Nanobody substitutions against a Rho-binding antiterminator

Target sequence: MHSELEQLVMHSFRGWVYWLGHAGETACEGRLLDLRVRDGVEYLVLDTSGGRCEVRLDRLRQIVDPAGRVCWRQKTDTQEAGDVTG

Starting nanobody sequence: QVQLQESGGGLVMTGGSLRLSCAVSGRTSGILFMAWFRQAPGKEREFVSGMLVMIGSTYSADSVKDRFTISRDKTKNTVYLQMNSLKPEDTAVYYCAAVSGRITIGRITPSTFDYWGQGTQVTVSS

Predicted structure:
Amino acid sequence: MHSELEQLVMHSFRGWVYWLGHAGETACEGRLLDLRVRDGVEYLVLDTSGGRCEVRLDRLRQIVDPAGRVCWRQKTDTQEAGDVTG
Amino acid sequence: QVQLQESGGGLVMTGGSLRLSCAVSGRTSGILFMAWFRQAPGKEREFVSGMLVMIGSTYSADSVKDRFTISRDKTKNTVYLQMNSLKPEDTAVYYCAAVSGRITIGRITPSTFDYWGQGTQVTVSS
């Protein structure tokens, strides 16, 4: 479930990250640094021009490479296995 | 390091159409979102329409969403604004703008944008 994201982080992937923030749809360009867990919630850590940014995995929507190819996409929310413990 | 150049403005009658172009040059690989703003005399610069450039999602102000369409030619790094059913209140200087780094769609203001074109005049006469 997170193995695709783990591979992107391991290879220091850089691209476009899209998520639903509390203020609306948000996009950022950055390098994937880490996957972390805090209080049972999983986060993607990004290095961006504006500094480091953490995005909840349940709000993450897409990751796209510089050529526009979708490298990761959130499954529909009927998939529960990855979030059962979170 | 990013240059934006608008073209396509001019004089048009009410009900008419224009297509604005914004050519993007320089270090373009980091651009996340491109938008059109406009500024009428005595008014603040306001958002018209914008696009997340890599995935193609578009967003428009309510006042223009049924009349104006933003699009992009990926091969030429050019963004267009097709303006139909023009009204005198659409008279303004239209600016192309771009942001790198980060954008939140529900909070688009002029201060969000890093790069601006010089503007192109659109005048809609009765």

The target is the Rho-binding antiterminator from an endosymbiont of an unidentified scaly snail, isolate Monju. The site is built mostly from strands. The nanobody's CDR3 loop runs alongside target residues Ala23 to Glu29, while CDR1 and CDR2 reach Trp16, Tyr18 and their neighbours. Numbering is sequential along each chain and follows no antibody scheme.

All structures and binding changes here are computed from modelled interfaces, and none is measured. Each round alters the nanobody and is compared with the best design so far, initially the starting sequence.

1. Leu32 in CDR1 rests against the target's Trp16 and Cys28, and Arg107 in CDR3 lies against its Ala23. What does L32R+R107H do?

Prediction: The pair is very harmful and is dropped. The model finds no reliable placement for the nanobody. A charged arginine may suit that nonpolar patch poorly, but the two effects cannot be separated.

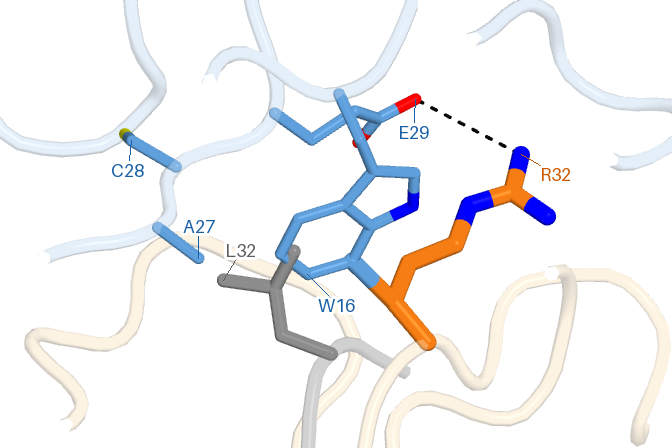
L32R near target Trp16, Ala27, Cys28 and Glu29, with the old side chain gray, the new one orange and target residues blue. Each close-up shows one of several predicted models, with close polar atoms joined by dashes; some don't hold up in repeat predictions, and the text doesn't count them.

2. Met54 in CDR2 touches the target's Trp16 and Pro66. How does the design respond to M54G?

Prediction: The substitution is strongly harmful and is not kept. The binding arrangement becomes uncertain. Glycine has no side chain to cover either ring, so the likely cost is lost packing, perhaps with a floppier loop.

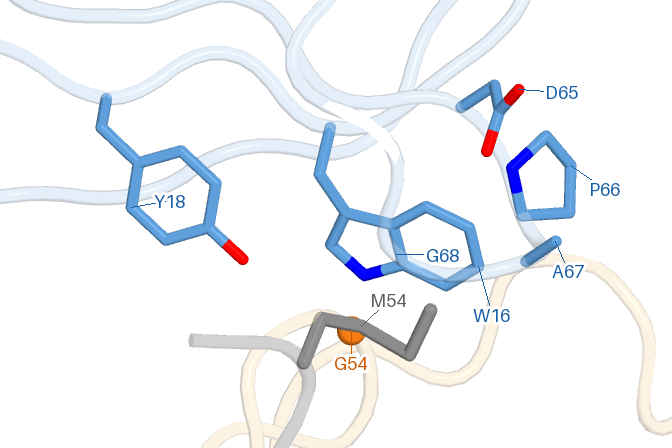
M54G near target Trp16, Tyr18 and Pro66.

3. The nanobody's Leu32 meets target Trp16 and Cys28. What follows from L32F?

Prediction: This is very harmful, and leucine stays. No dependable complex emerges. Phenylalanine is nonpolar too, so greasiness alone seems insufficient. Both it and the arginine of round 1 are larger than leucine, which suggests limited room.

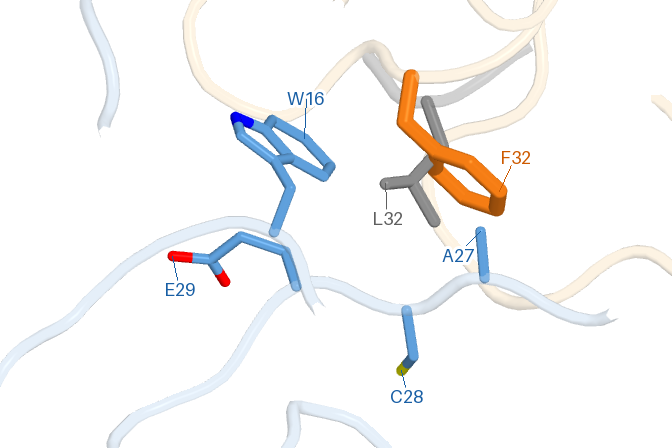
L32F near target Trp16, Ala27, Cys28 and Glu29.

4. Ile55 in CDR2 leans on the target's Tyr18. What is the effect of I55V?

Prediction: It is harmful, and the starting design remains in place. The model cannot settle on how the variant docks. Valine keeps the branched shape but is one carbon shorter, so it may cover the tyrosine ring less well.

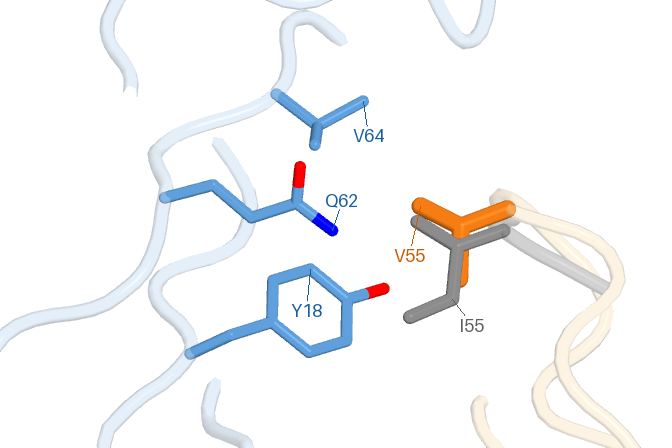
I55V near target Tyr18, Gln62 and Val64.

5. The nanobody's Met54 lies against target Trp16 and Pro66. What happens with M54R?

Prediction: M54R is helpful and enters the best design so far. Arg54 keeps the Trp16 contact and hydrogen-bonds to the backbone of Pro66. Its long stem can plausibly do methionine's packing job while its tip reaches a backbone carbonyl. Glycine could offer neither.

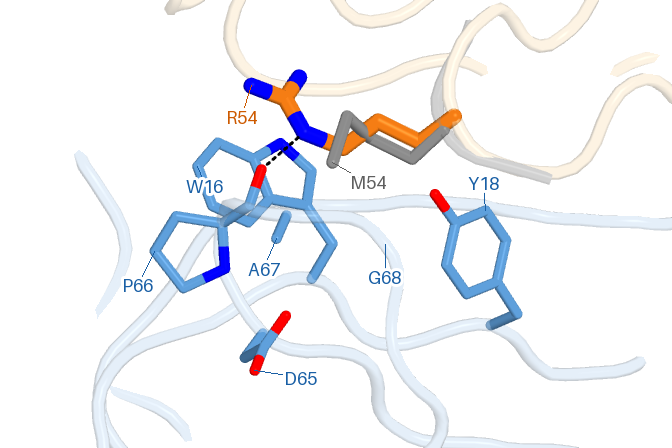
M54R near target Trp16, Tyr18 and Pro66.

6. The nanobody's Ile55 contacts target Tyr18, and its Arg107 contacts target Ala23. How does I55V+R107S fare?

Prediction: Together they are harmful, so neither is retained. Val55 now sits against Tyr18 and Val64, while Ser107 only grazes Ala23. The thinner contact at Ala23 may matter, but valine was unfavorable alone in round 4, so serine cannot be singled out.

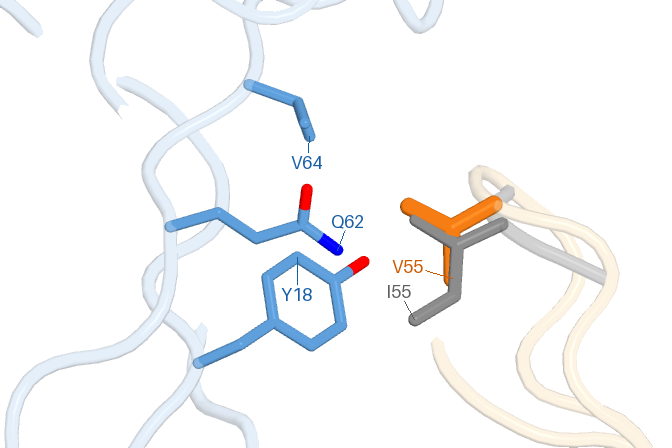
I55V near target Tyr18, Gln62 and Val64.

7. Gly30 in CDR1 has no persistent contact with the target. What comes of G30L?

Prediction: The substitution is helpful and is carried forward alongside Arg54. Leu30 makes no lasting target contact either, so the contacts do not explain the gain. Replacing a flexible glycine might restrain the loop, though that is only an inference.

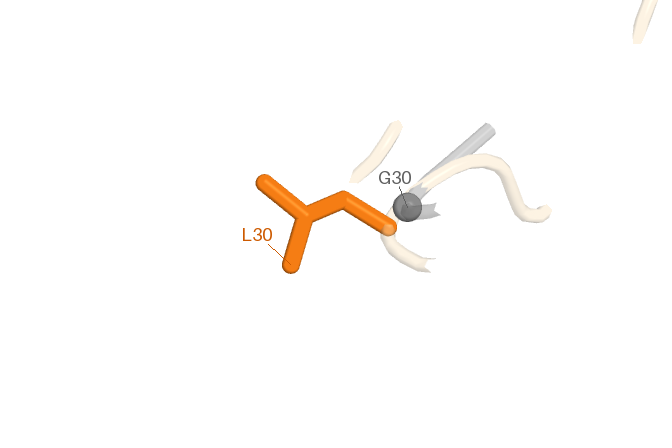
G30L, with no target residue close enough to be drawn.

8. Ile105 in CDR3 lies against the target's Glu25, and their backbones are hydrogen-bonded. What does I105T change?

Prediction: It proves very harmful and is discarded. Thr105 preserves both interactions and adds a hydrogen bond to the Glu25 backbone, while the nanobody's Gly106 gains a backbone bond with target Ala23. However, nanobody Tyr59 loses its packing against Glu25, and Thr104 loses its packing against Gly24. Isoleucine's nonpolar bulk may organize this corner in a way that extra hydrogen bonds cannot replace.

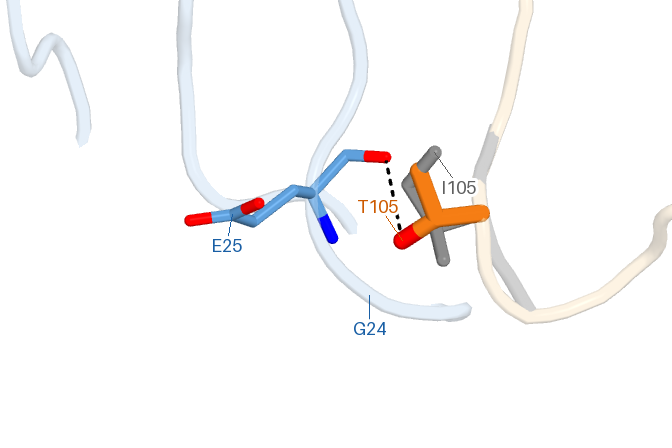
I105T near target Gly24 and Glu25.

9. Gly101 in CDR3 forms a backbone-to-backbone hydrogen bond with the target's Glu29. How does G101I affect the design?

Prediction: The effect is strongly harmful, and glycine is kept. The bond disappears, and Ile101 merely brushes target Ala27, Cys28, Glu29, Ser49 and Gly50. A bulky, branched side chain probably prevents the close approach or backbone shape that the pairing needs.

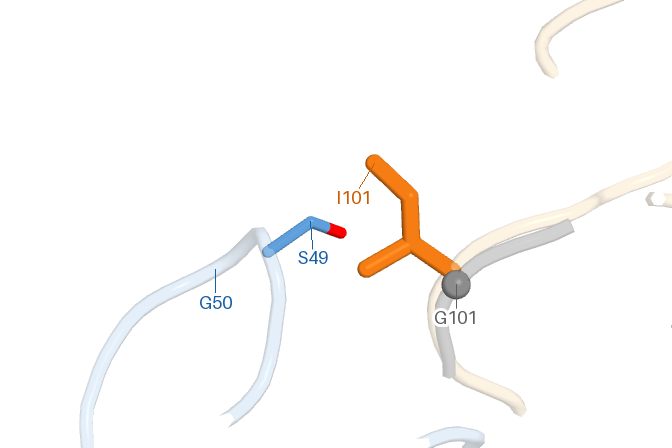
G101I near target Ser49 and Gly50.

10. The nanobody's Ile55 rests on target Tyr18, and its Gly106 just skims target Ala23. What should we expect from I55T+G106K?

Prediction: This combination is very harmful and goes no further. The nanobody has no well-defined position on the target. Threonine is shorter and more polar than isoleucine, so poorer coverage of Tyr18 would fit the valine results, but lysine's share is unknown.

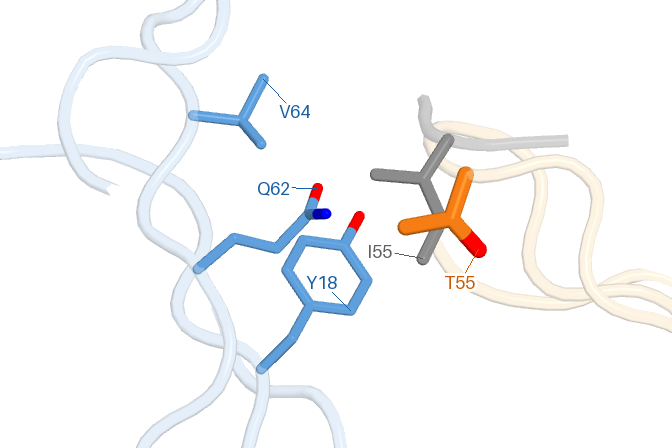
I55T near target Tyr18, Gln62 and Val64.

11. Ile103 in CDR3 pairs its backbone with that of the target's Ala27. What is the result of I103Q?

Prediction: I103Q is highly harmful and is set aside. No trustworthy docking is found. Glutamine could in principle make the same backbone bond, but isoleucine branches close to the backbone and favors an extended strand. That preference, together with its nonpolar bulk, may support the pairing.

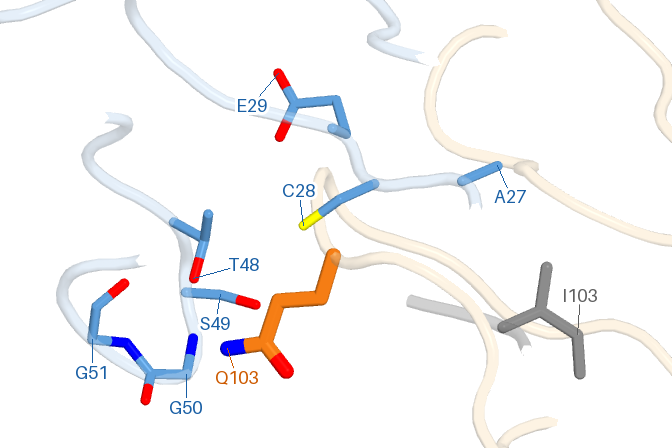
I103Q laid onto the earlier design's pose, near target Ala27, Cys28, Glu29 and Ser49.

12. Tyr59 in CDR2 both touches and hydrogen-bonds to target Glu25, while Ile103 bonds to the target's Ala27 backbone. Where does Y59I+I103T lead?

Prediction: The pair is very harmful, and both original residues stay. The modelled complex is unreliable. Isoleucine lacks tyrosine's hydrogen-bonding hydroxyl, and threonine, though branched, makes position 103 polar as glutamine did. Either change could be responsible.

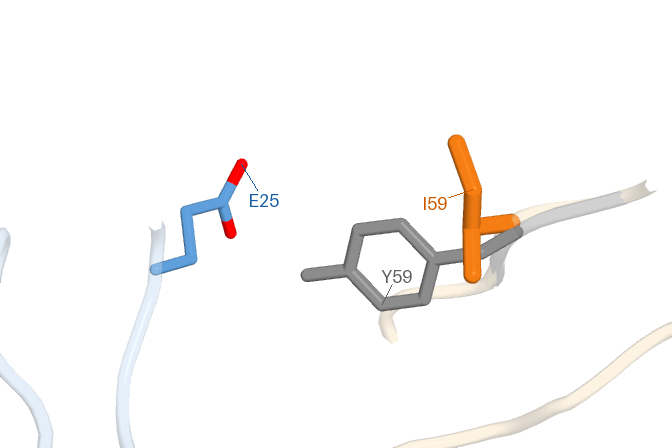
Y59I laid onto the earlier design's pose, near target Glu25.

13. The nanobody's Arg54 contacts target Trp16 and bonds to the Pro66 backbone, while Arg102 in CDR3 lies across target Trp19, Thr26 and Cys28. What does R54P+R102V do?

Prediction: These substitutions are strongly harmful together and are rejected. The model gives no convincing bound arrangement. Both replace a long side chain with a short one, and proline also constrains the backbone. Lost reach is a plausible cause, although neither effect is isolated.

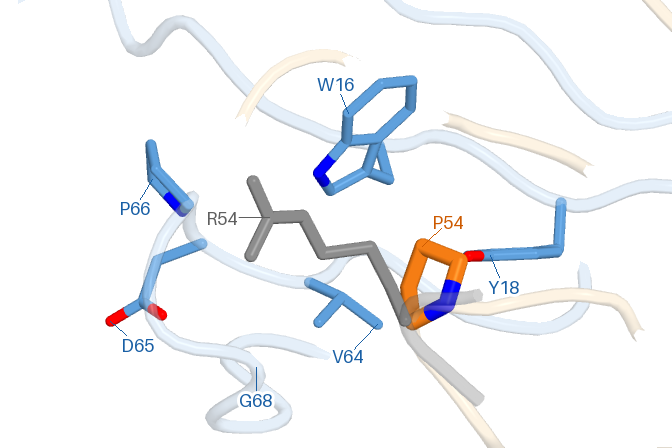
R54P near target Trp16, Tyr18, Val64 and Pro66.

14. Ile31 in CDR1 has no regular target contact, and Gly106 in CDR3 lightly touches target Ala23. How does the design respond to I31L+G106E?

Prediction: The pair is helpful, and both join the best design so far. Leu31 brushes target Trp16, and neighbouring Leu30 now settles against that ring. Glu106 lies against target Gly24 and hydrogen-bonds to the Glu25 backbone, although it brings a negative charge close to Glu25's own. The added contacts may outweigh that repulsion, but neither substitution can claim the gain alone.

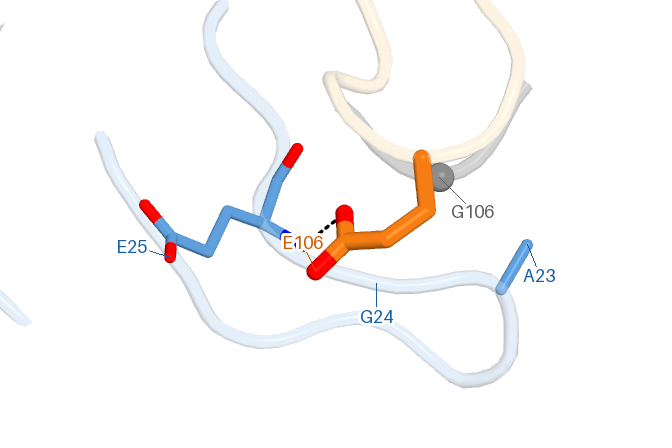
G106E near target Ala23, Gly24 and Glu25.

15. Leu30 in CDR1 now rests against the target's Trp16. What happens with L30S?

Prediction: The change is harmless, leaving the design about level, and Leu30 is retained. Ser30 has only a glancing contact with Trp16, so leucine's packing there seems to contribute little. This fits the idea that round 7 gained from replacing glycine more than from adding leucine in particular.

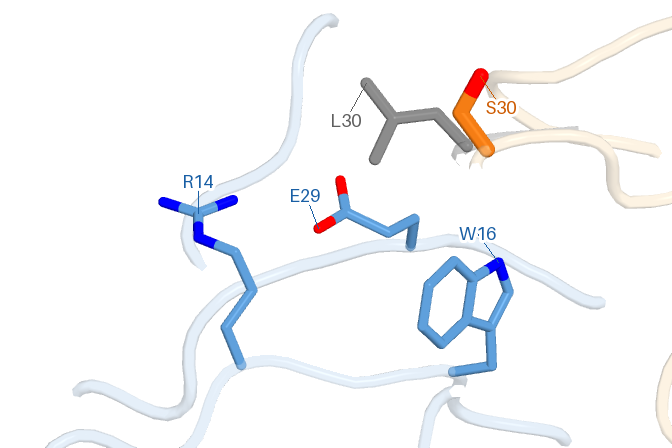
L30S near target Arg14, Trp16 and Glu29.

16. Ser57 in CDR2 makes no sustained contact with the target. What is the effect of S57T?

Prediction: It is harmless, with no clear gain, so serine stays. Thr57 also remains out of steady contact. An extra methyl group away from the target probably has little to act on.

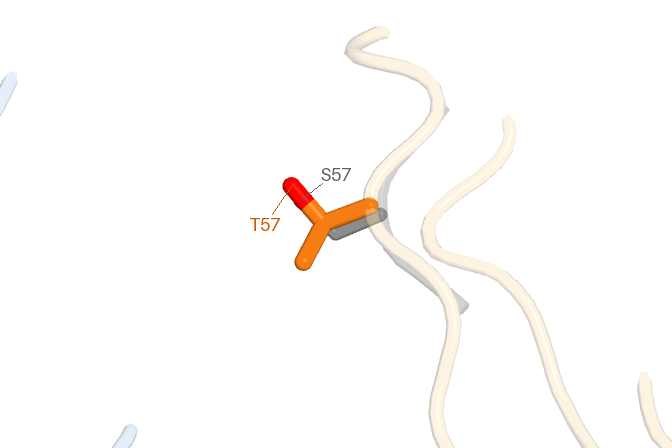
S57T, with no target residue close enough to be drawn.

17. Leu52 in CDR2 touches target Tyr18, and Arg107 in CDR3 touches target Ala23. How does L52F+R107L fare?

Prediction: This combination is helpful and becomes part of the best design so far. Phe52 spans Tyr18 and Ala27, Leu107 keeps the Ala23 contact, and the nanobody's Arg54 gains contact with target Val64. The larger ring may fill the space beside Tyr18 better, and leucine is a natural partner for alanine's methyl group. Their separate contributions are unknown.

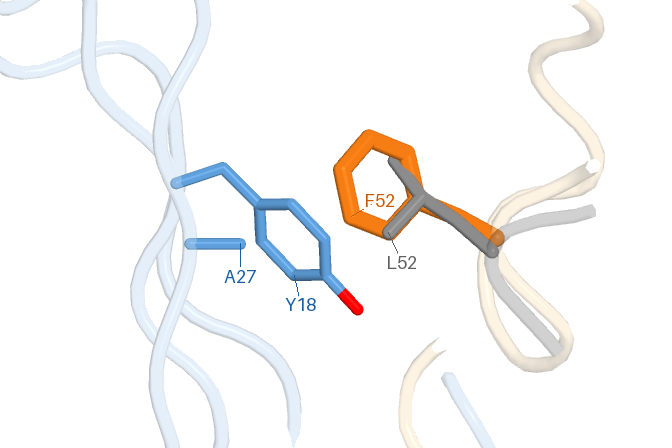
L52F near target Tyr18 and Ala27.

18. Thr104 in CDR3 nestles against target Ala23 and Gly24 and hydrogen-bonds to target Thr26. What follows from T104Y?

Prediction: The substitution is very harmful and is not adopted. The nanobody's placement becomes doubtful. Tyrosine also has a hydroxyl, but holds it much farther from the backbone, so it probably misses Thr26 while its ring crowds the turn.

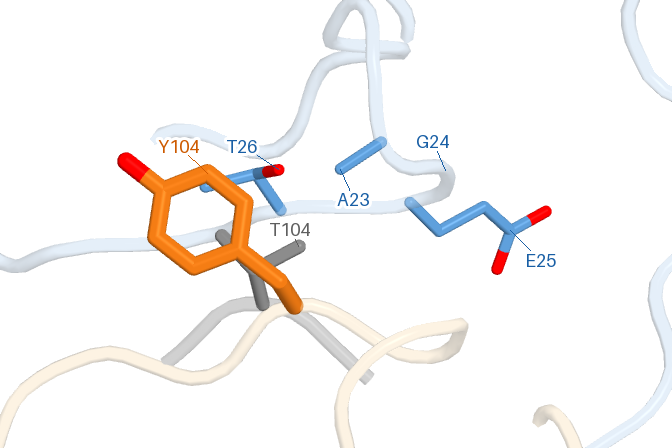
T104Y near target Ala23, Gly24, Glu25 and Thr26.

The best design overall comes from round 17 and carries G30L+I31L+L52F+M54R+G106E+R107L. It is predicted to be a large improvement on the start, and its interface is modelled with confidence.

Final nanobody sequence: QVQLQESGGGLVMTGGSLRLSCAVSGRTSLLLFMAWFRQAPGKEREFVSGMFVRIGSTYSADSVKDRFTISRDKTKNTVYLQMNSLKPEDTAVYYCAAVSGRITIELITPSTFDYWGQGTQVTVSS

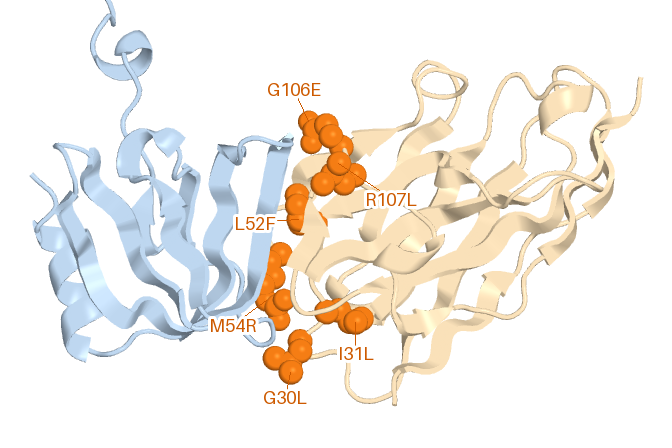
The whole final complex, with the target pale blue, the nanobody pale orange and side chains that differ from the start shown as orange spheres.

What does this target want from a binder? The predictions favor a CDR3 that pairs with its exposed strand, with nanobody Gly101, Ile103 and Ile105 bonding to the backbones of target Glu29, Ala27 and Glu25. That calls for glycine at 101, nonpolar branched side chains at 103 and 105, and a compact hydrogen-bonding residue at 104 for target Thr26. Nanobody Arg102 covers target Trp19 and Cys28, and Tyr59 bonds to Glu25. Both seem worth keeping, though neither was changed alone.

Around the target's Trp16, Tyr18 and Val64, the predictions favor closely fitted packing: isoleucine at nanobody position 55, a long arginine at 54 that also reaches the Pro66 backbone, and leucine at 32, which ends up against target Ala27. Phe52 with Leu107, and Leu31 with Glu106, are favored as pairs. Position 30 accepts leucine or serine, and 57 accepts serine or threonine.

The predictions argue against added bulk at 32, 101 or 104, shorter side chains at 54 or 55, and polar replacements at 103 or 105, even when these bring new hydrogen bonds.